# Mutational analysis of a minibinder against a DUF4326 protein

The target is a DUF4326 domain-containing protein from Actinomycetes.

Target sequence: MADREPKRIRRERTKGYKLPEGAVCVDRTTRWGNPFRVGDPCPSSVLNVAIGGTPLARQGVVEDRKHAVELFSYWLMAEVPYTSVDIRRDLAGRDLACWCPLPEPGEADWCHAALLLILANGEPDA

Starting binder sequence: HLSKRERRESALEFQRLHHRAIARALGMEDSEEFREAKRKIAEAAEALRRGEVEEMERLLREVLQ

All structures and outcomes described here are computed predictions, and none has been tested experimentally.

## Trial 1: Q15V/R35V/L48W

Q15V/R35V/L48W has far lower predicted affinity than the starting design, which remains the incumbent. Binder Gln15, on helix 1, lies against target Ala108 and Trp110 and hydrogen bonds to the backbone of Asp109 between them. On binder helix 2, Arg35 has no stable partner and Leu48 only grazes target Lys66. Valine cannot supply the hydrogen bond, a plausible cost, but the variant cannot be placed reliably on the target.

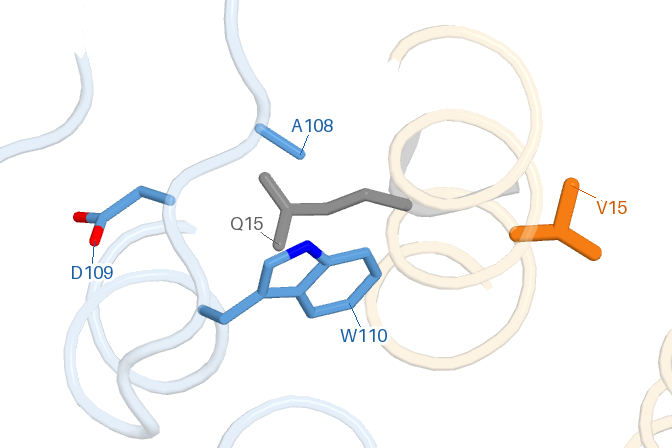
Q15V laid onto the earlier pose, with the old side chain gray, the new one orange, and target Ala108, Asp109 and Trp110 blue. Dashes in these pictures mark polar contacts in a single prediction; the text follows the consensus of the predictions, so the two can differ.

## Trial 2: R24K/L26A/R35K

By the model, R24K/L26A/R35K is much less likely to bind, and it is discarded. No dependable complex emerges. Both lysine mutations conserve charge at positions without lasting contacts, so suspicion falls on binder Leu26. This helix 1 residue meets target Met77 and Leu119, a hydrophobic surface that alanine is probably too short to cover.

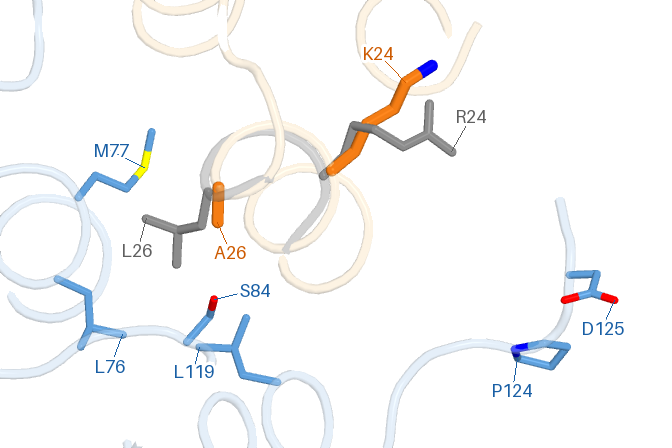
L26A and R24K, shown with target residues including Leu76, Met77 and Leu119.

## Trial 3: I22K/E46N/L48F

Predicted affinity falls sharply with I22K/E46N/L48F, and the incumbent stands. Binder Ile22, on helix 1, sits against target Ser73, Met77 and Leu115, whereas binder Glu46 and Leu48 are peripheral. Lysine would bring a charge into a largely nonpolar site, although the variant's uncertain placement leaves this an inference.

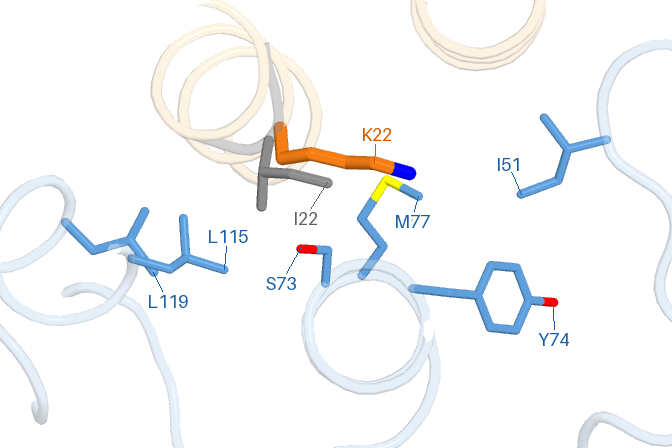
I22K among target residues including Ser73, Met77 and Leu115.

## Trial 4: R20I/I22N

R20I/I22N is also rejected, with much lower predicted affinity and no well-defined binding mode. Binder Arg20 has no persistent contact to lose, which again points to position 22. Asparagine is neutral, but it lacks the β-branching and methyl groups that may fit isoleucine to target Leu115.

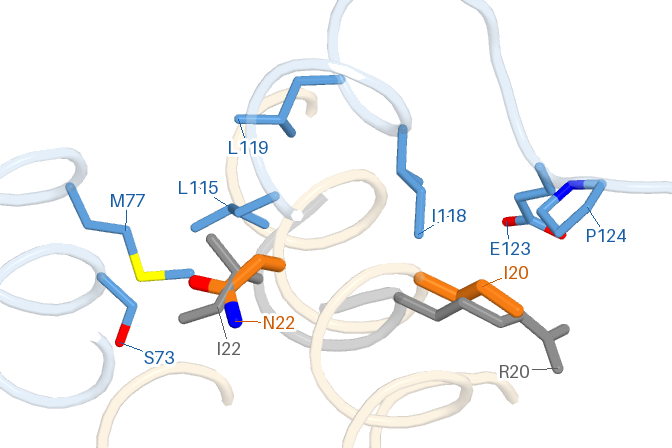
I22N and R20I, shown with target residues including Met77, Leu115 and Glu123.

## Trial 5: Q15R/I22T/A42K

The model finds Q15R/I22T/A42K far less likely to bind, so it is dropped. Three binder contacts change together: Gln15 at the target's Asp109 loop, Ile22 at the hydrophobic patch, and Ala42, on helix 2, at target Ile51. The two long, cationic side chains may be hard to accommodate, but without a trustworthy structure no single mutation can be blamed.

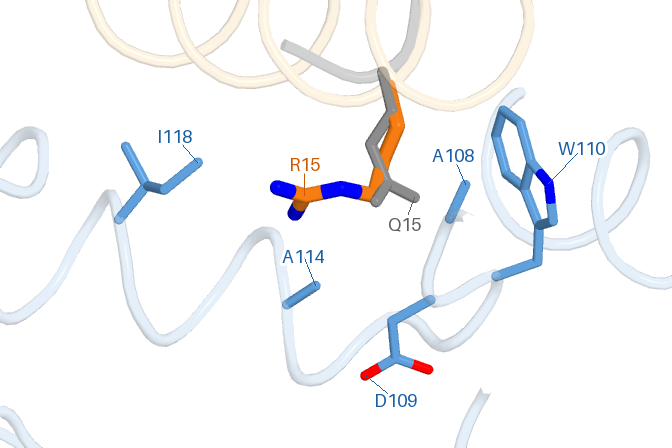
Q15R beside target residues including Ala108, Asp109 and Trp110.

## Trial 6: R5E/R50N

R5E/R50N leaves predicted affinity essentially unchanged and is not adopted. Neither binder position, on helices 1 and 2 respectively, engages the target consistently before or after mutation, which probably explains the tolerance of altered charge. A salt bridge appears between binder Arg16 and target Glu123 without evident benefit.

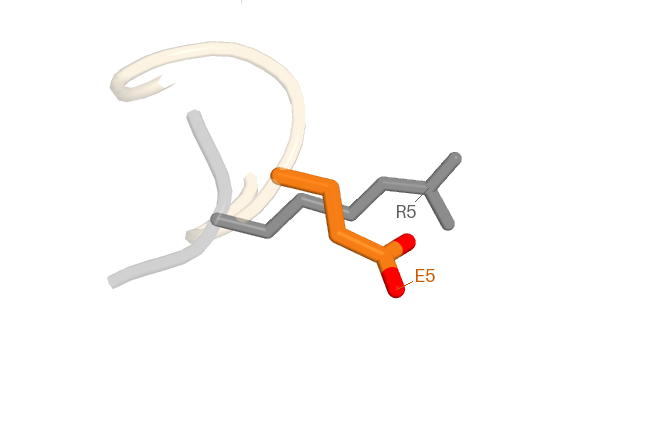
R5E, with no target residue near enough to draw.

## Trial 7: A42L/E46I

With A42L/E46I, predicted affinity is lower, and the starting design is retained. Binder Leu42 keeps the contact with target Ile51 and adds Tyr74, while binder Ile46 gives up glutamate's marginal contact with target Pro55 and Leu56. Elsewhere, binder Phe14 leaves target Lys66, although binder Arg8 and Arg49 gain salt bridges to target Glu107 and Glu63. These mixed changes do not explain the decline.

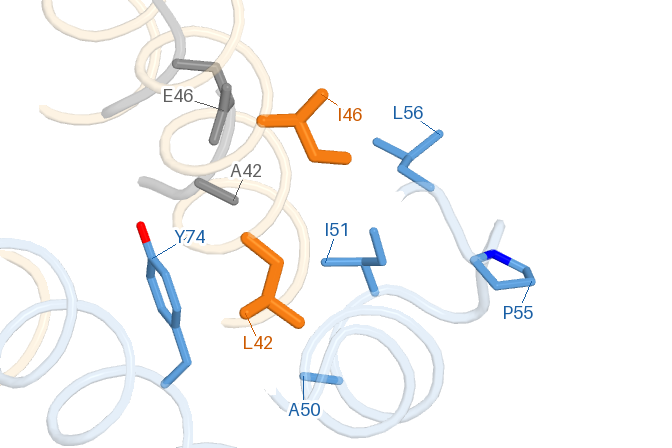
A42L and E46I near target residues including Ile51, Leu56 and Tyr74.

## Trial 8: A11Y/H19W

A11Y/H19W makes binding much less likely in the model and is set aside. On binder helix 1, Ala11 skims target Ala108 and Trp110, and binder His19 nestles against target Ala114, Leu115 and Ile118. Two larger aromatic side chains might prevent the helix from seating, though there is no reliable complex in which to check this.

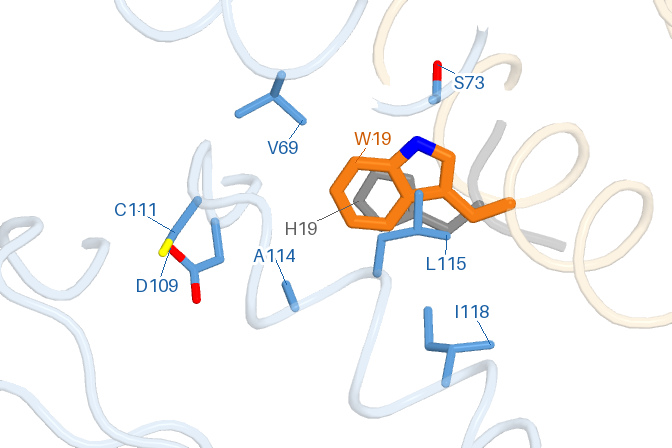
H19W among target residues including Ala114, Leu115 and Ile118.

## Trial 9: A11K/R24N

Predicted affinity is far lower for A11K/R24N, leaving the incumbent in place. The variant's position on the target is unresolved. Because binder Arg24 has no regular partner, position 11 is the likelier cause: the space beside target Trp110 may admit neither lysine nor tyrosine.

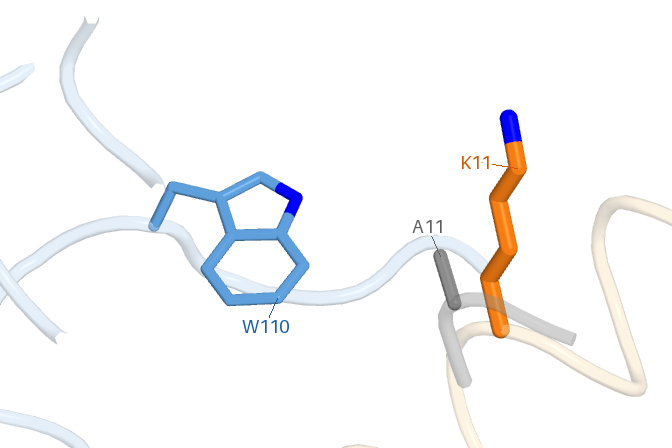
A11K beside target Trp110.

## Trial 10: I22T/A45E/L48H

I22T/A45E/L48H is far more likely to bind, by the model, and becomes the incumbent. Two marginal positions on binder helix 2 now make polar contacts. Glu45 hydrogen bonds to target Tyr74 and lies against target Leu56 and Glu70, despite the latter's like charge, while binder His48 hydrogen bonds to target Lys66. Binder Thr22, β-branched like isoleucine, still meets target Leu115, so threonine is tolerable here despite trial 5. The hydrogen bonds plausibly contribute, but no mutation is tested alone.

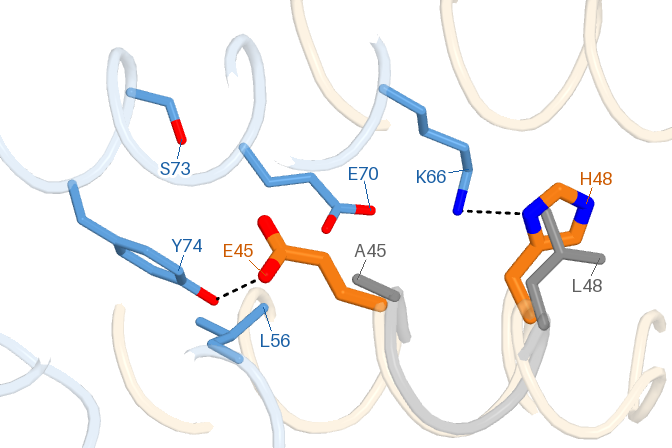
A45E and L48H facing target residues including Lys66, Glu70 and Tyr74.

## Trial 11: F14W/R20H

F14W/R20H lowers predicted affinity relative to the new incumbent and is not kept. On binder helix 1, Trp14 preserves phenylalanine's contacts with target Lys66 and Trp110 and also reaches Glu70. Binder His20 trades a salt bridge to target Glu123, present in the incumbent, for contact with target Ile118. Binder Glu45 abandons target Tyr74 and pairs with Lys66, suggesting that the larger ring may disturb its neighbours.

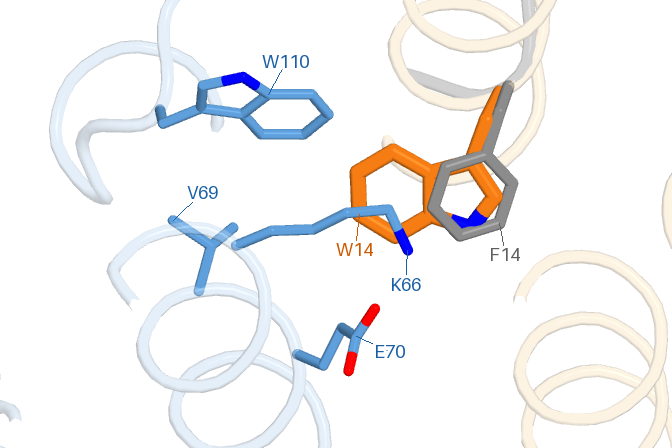
F14W with target Lys66, Val69, Glu70 and Trp110.

## Trial 12: A11P/L26S/K38R

A large drop in predicted affinity eliminates A11P/L26S/K38R. The binder shifts, with Ser26 losing leucine's hold on target Met77 and Leu119. On binder helix 2, Arg38 likewise loses lysine's contact with Met77. Binder Pro11 only brushes target Trp110, and proline may distort helix 1. Either that distortion or the uncovered hydrophobic patch could be responsible.

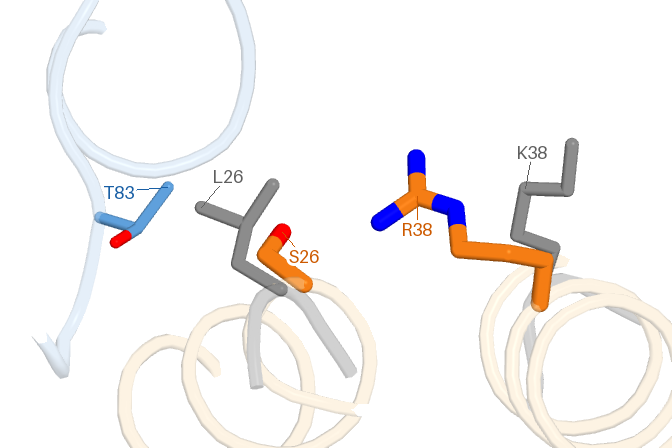
K38R and L26S with target Thr83, the old binder laid onto the new pose.

## Trial 13: L26A/E46D

The model rates L26A/E46D much less likely to bind, and the incumbent is unchanged. Binder Asp46 settles against target Pro55, but binder Ala26 reaches neither Met77 nor Leu119 on the target. Every variant that shortens Leu26 has fared much worse, which suggests that its hydrophobic reach matters, although other mutations always accompany the change.

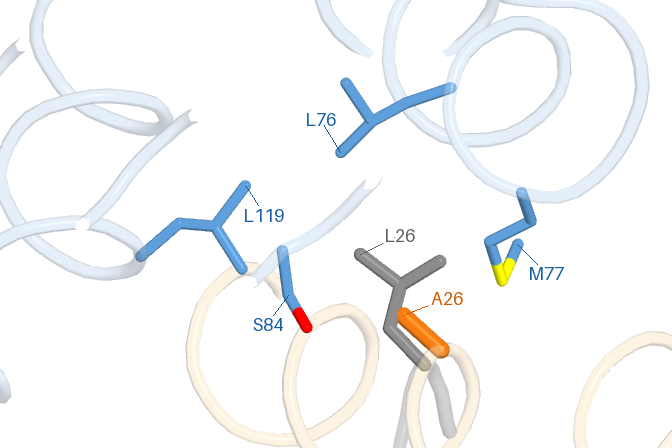
L26A opposite target Leu76, Met77, Ser84 and Leu119.

## Trial 14: R8N/F14A

R8N/F14A gives far lower predicted affinity and is discarded. On binder helix 1, Asn8 replaces arginine's salt bridge to target Glu107 with a hydrogen bond, and binder Leu12 slips from target Gly106 and Glu107. Binder Ala14 no longer touches target Lys66 or Trp110. Losing both a charge pair and an aromatic contact probably loosens this end of the helix.

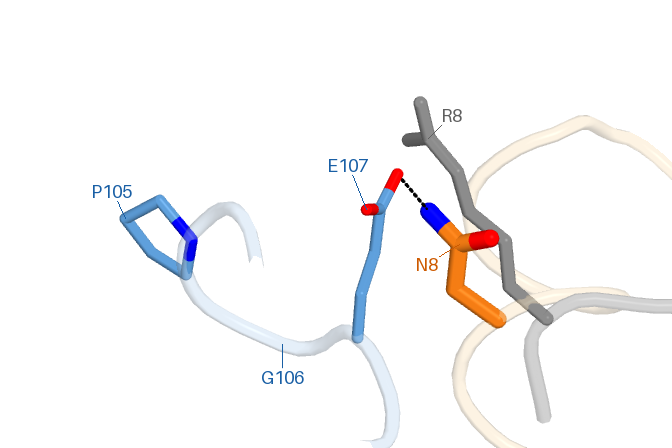
R8N beside target Pro105, Gly106 and Glu107.

## Trial 15: L2M/M56A

L2M/M56A gives higher predicted affinity and is carried forward. Neither binder position, in the N-terminal loop and helix 3 respectively, has a lasting target contact in either design. Binder Ala42 gains target Val46 and Leu47, and binder Glu43 also reaches Leu47, while binder Glu45 loses its hydrogen bond to target Tyr74. The effect may be indirect, and the contacts do not establish its cause.

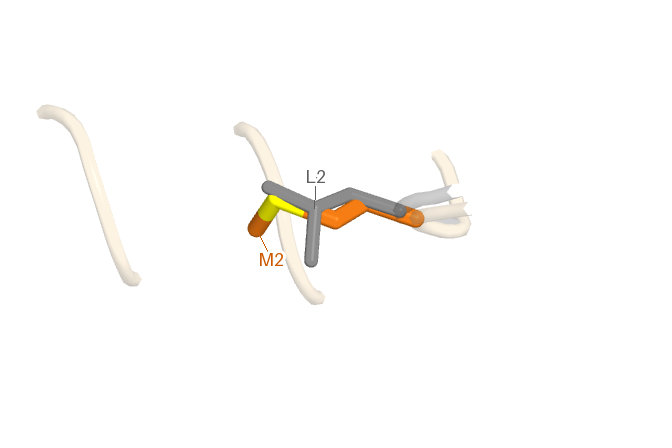
L2M, with no target residue close enough to show.

## Trial 16: H19F/E45A/H48Y

Binding is less likely for H19F/E45A/H48Y, according to the model, so the incumbent stays. Binder Phe19 keeps histidine's contacts and adds target Val69, and binder Ala45 removes a like charge beside target Glu70. However, binder Tyr48 loses the hydrogen bond to target Lys66, from which binder Phe14 also withdraws. Weaker engagement of that lysine may outweigh the apparent gains.

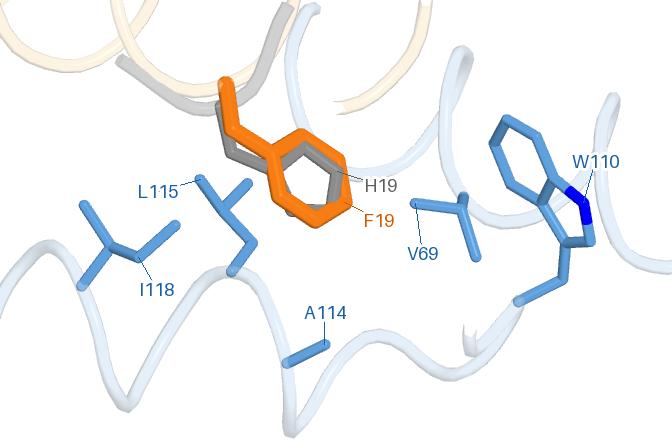
H19F among target residues including Val69, Ala114, Leu115 and Ile118.

## Trial 17: E29R/A42P/E57F

Predicted affinity rises with E29R/A42P/E57F, which becomes the incumbent. Binder Arg29, in a loop, and Phe57, on helix 3, stay clear of the target like their predecessors. Binder Pro42 exchanges target Val46 and Leu47 for Ile51, Leu56 and Tyr74, while binder Glu43 and Glu46 move to target Ile51 and Thr54. Proline often strains a helix, but its compact nonpolar ring may suit this site. Its contribution cannot be separated from those of the other mutations.

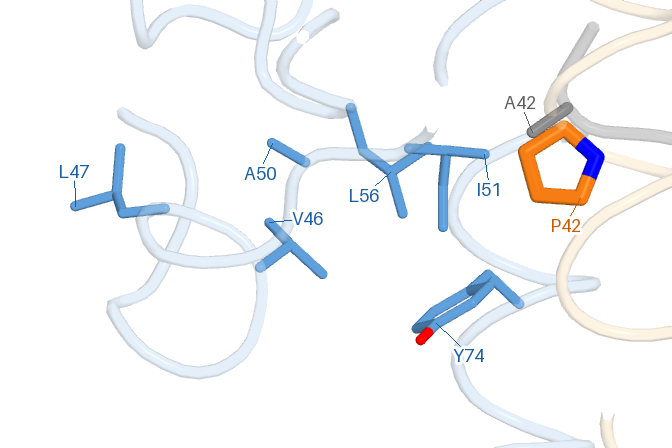
A42P with target residues including Ile51, Leu56 and Tyr74.

## Trial 18: R8K/F34M/E45D

R8K/F34M/E45D is less likely to bind in the model and is not adopted. Binder Lys8 retains target Glu107 but loses Gly106, and binder Met34, on helix 2, lacks phenylalanine's contact with target Met77. Binder Asp45 remains near target Glu70 and hydrogen bonds to target Tyr74, while binder Arg49 gains a salt bridge to Glu70. The lost packing may count for more than these polar gains.

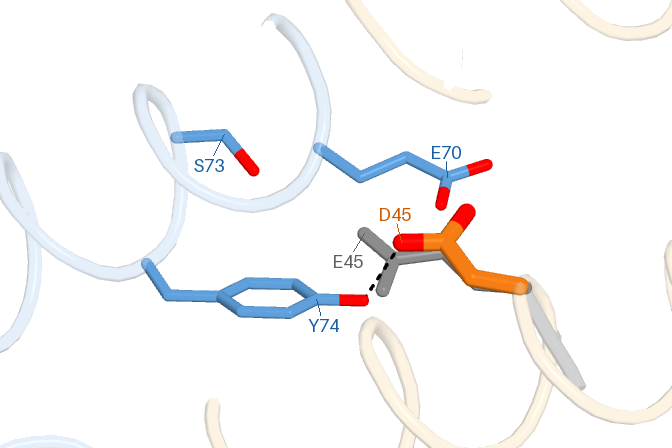
E45D beside target Glu70, Ser73 and Tyr74.

## What the predictions favor

The best design comes from trial 17. It carries L2M/I22T/E29R/A42P/A45E/L48H/M56A/E57F and has a confidently modelled interface, with far higher predicted affinity than the start.

Final binder sequence: HMSKRERRESALEFQRLHHRATARALGMRDSEEFREAKRKIPEAEEAHRRGEVEEAFRLLREVLQ

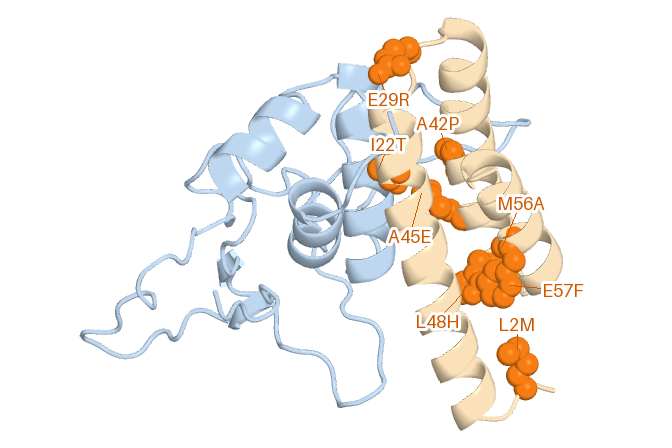
The final complex, with the target pale blue, the binder pale orange and side chains that differ from the start as orange spheres.

The predictions favor a binder that covers the hydrophobic surface around target Met77, Leu115, Ile118 and Leu119. On the binder, this means leucine at 26, an uncharged β-branched residue at 22 and histidine at 19, supported by Phe34, Lys38 and Ile41. Binder Arg8, Leu12, Phe14 and Gln15 hold the target loop from Gly106 to Trp110, combining a positive charge, nonpolar packing and a hydrogen bond to the backbone.

Along binder helix 2, the favored combination is a compact nonpolar residue at 42, glutamate at 45 and a histidine at 48 that hydrogen bonds to target Lys66. The predictions disfavor shortening binder Leu26, replacing Ala11, Phe14 or Gln15, and placing larger aromatics at 19 or 48. These preferences are inferred from mutations made in combination, and added contacts alone do not ensure higher predicted affinity.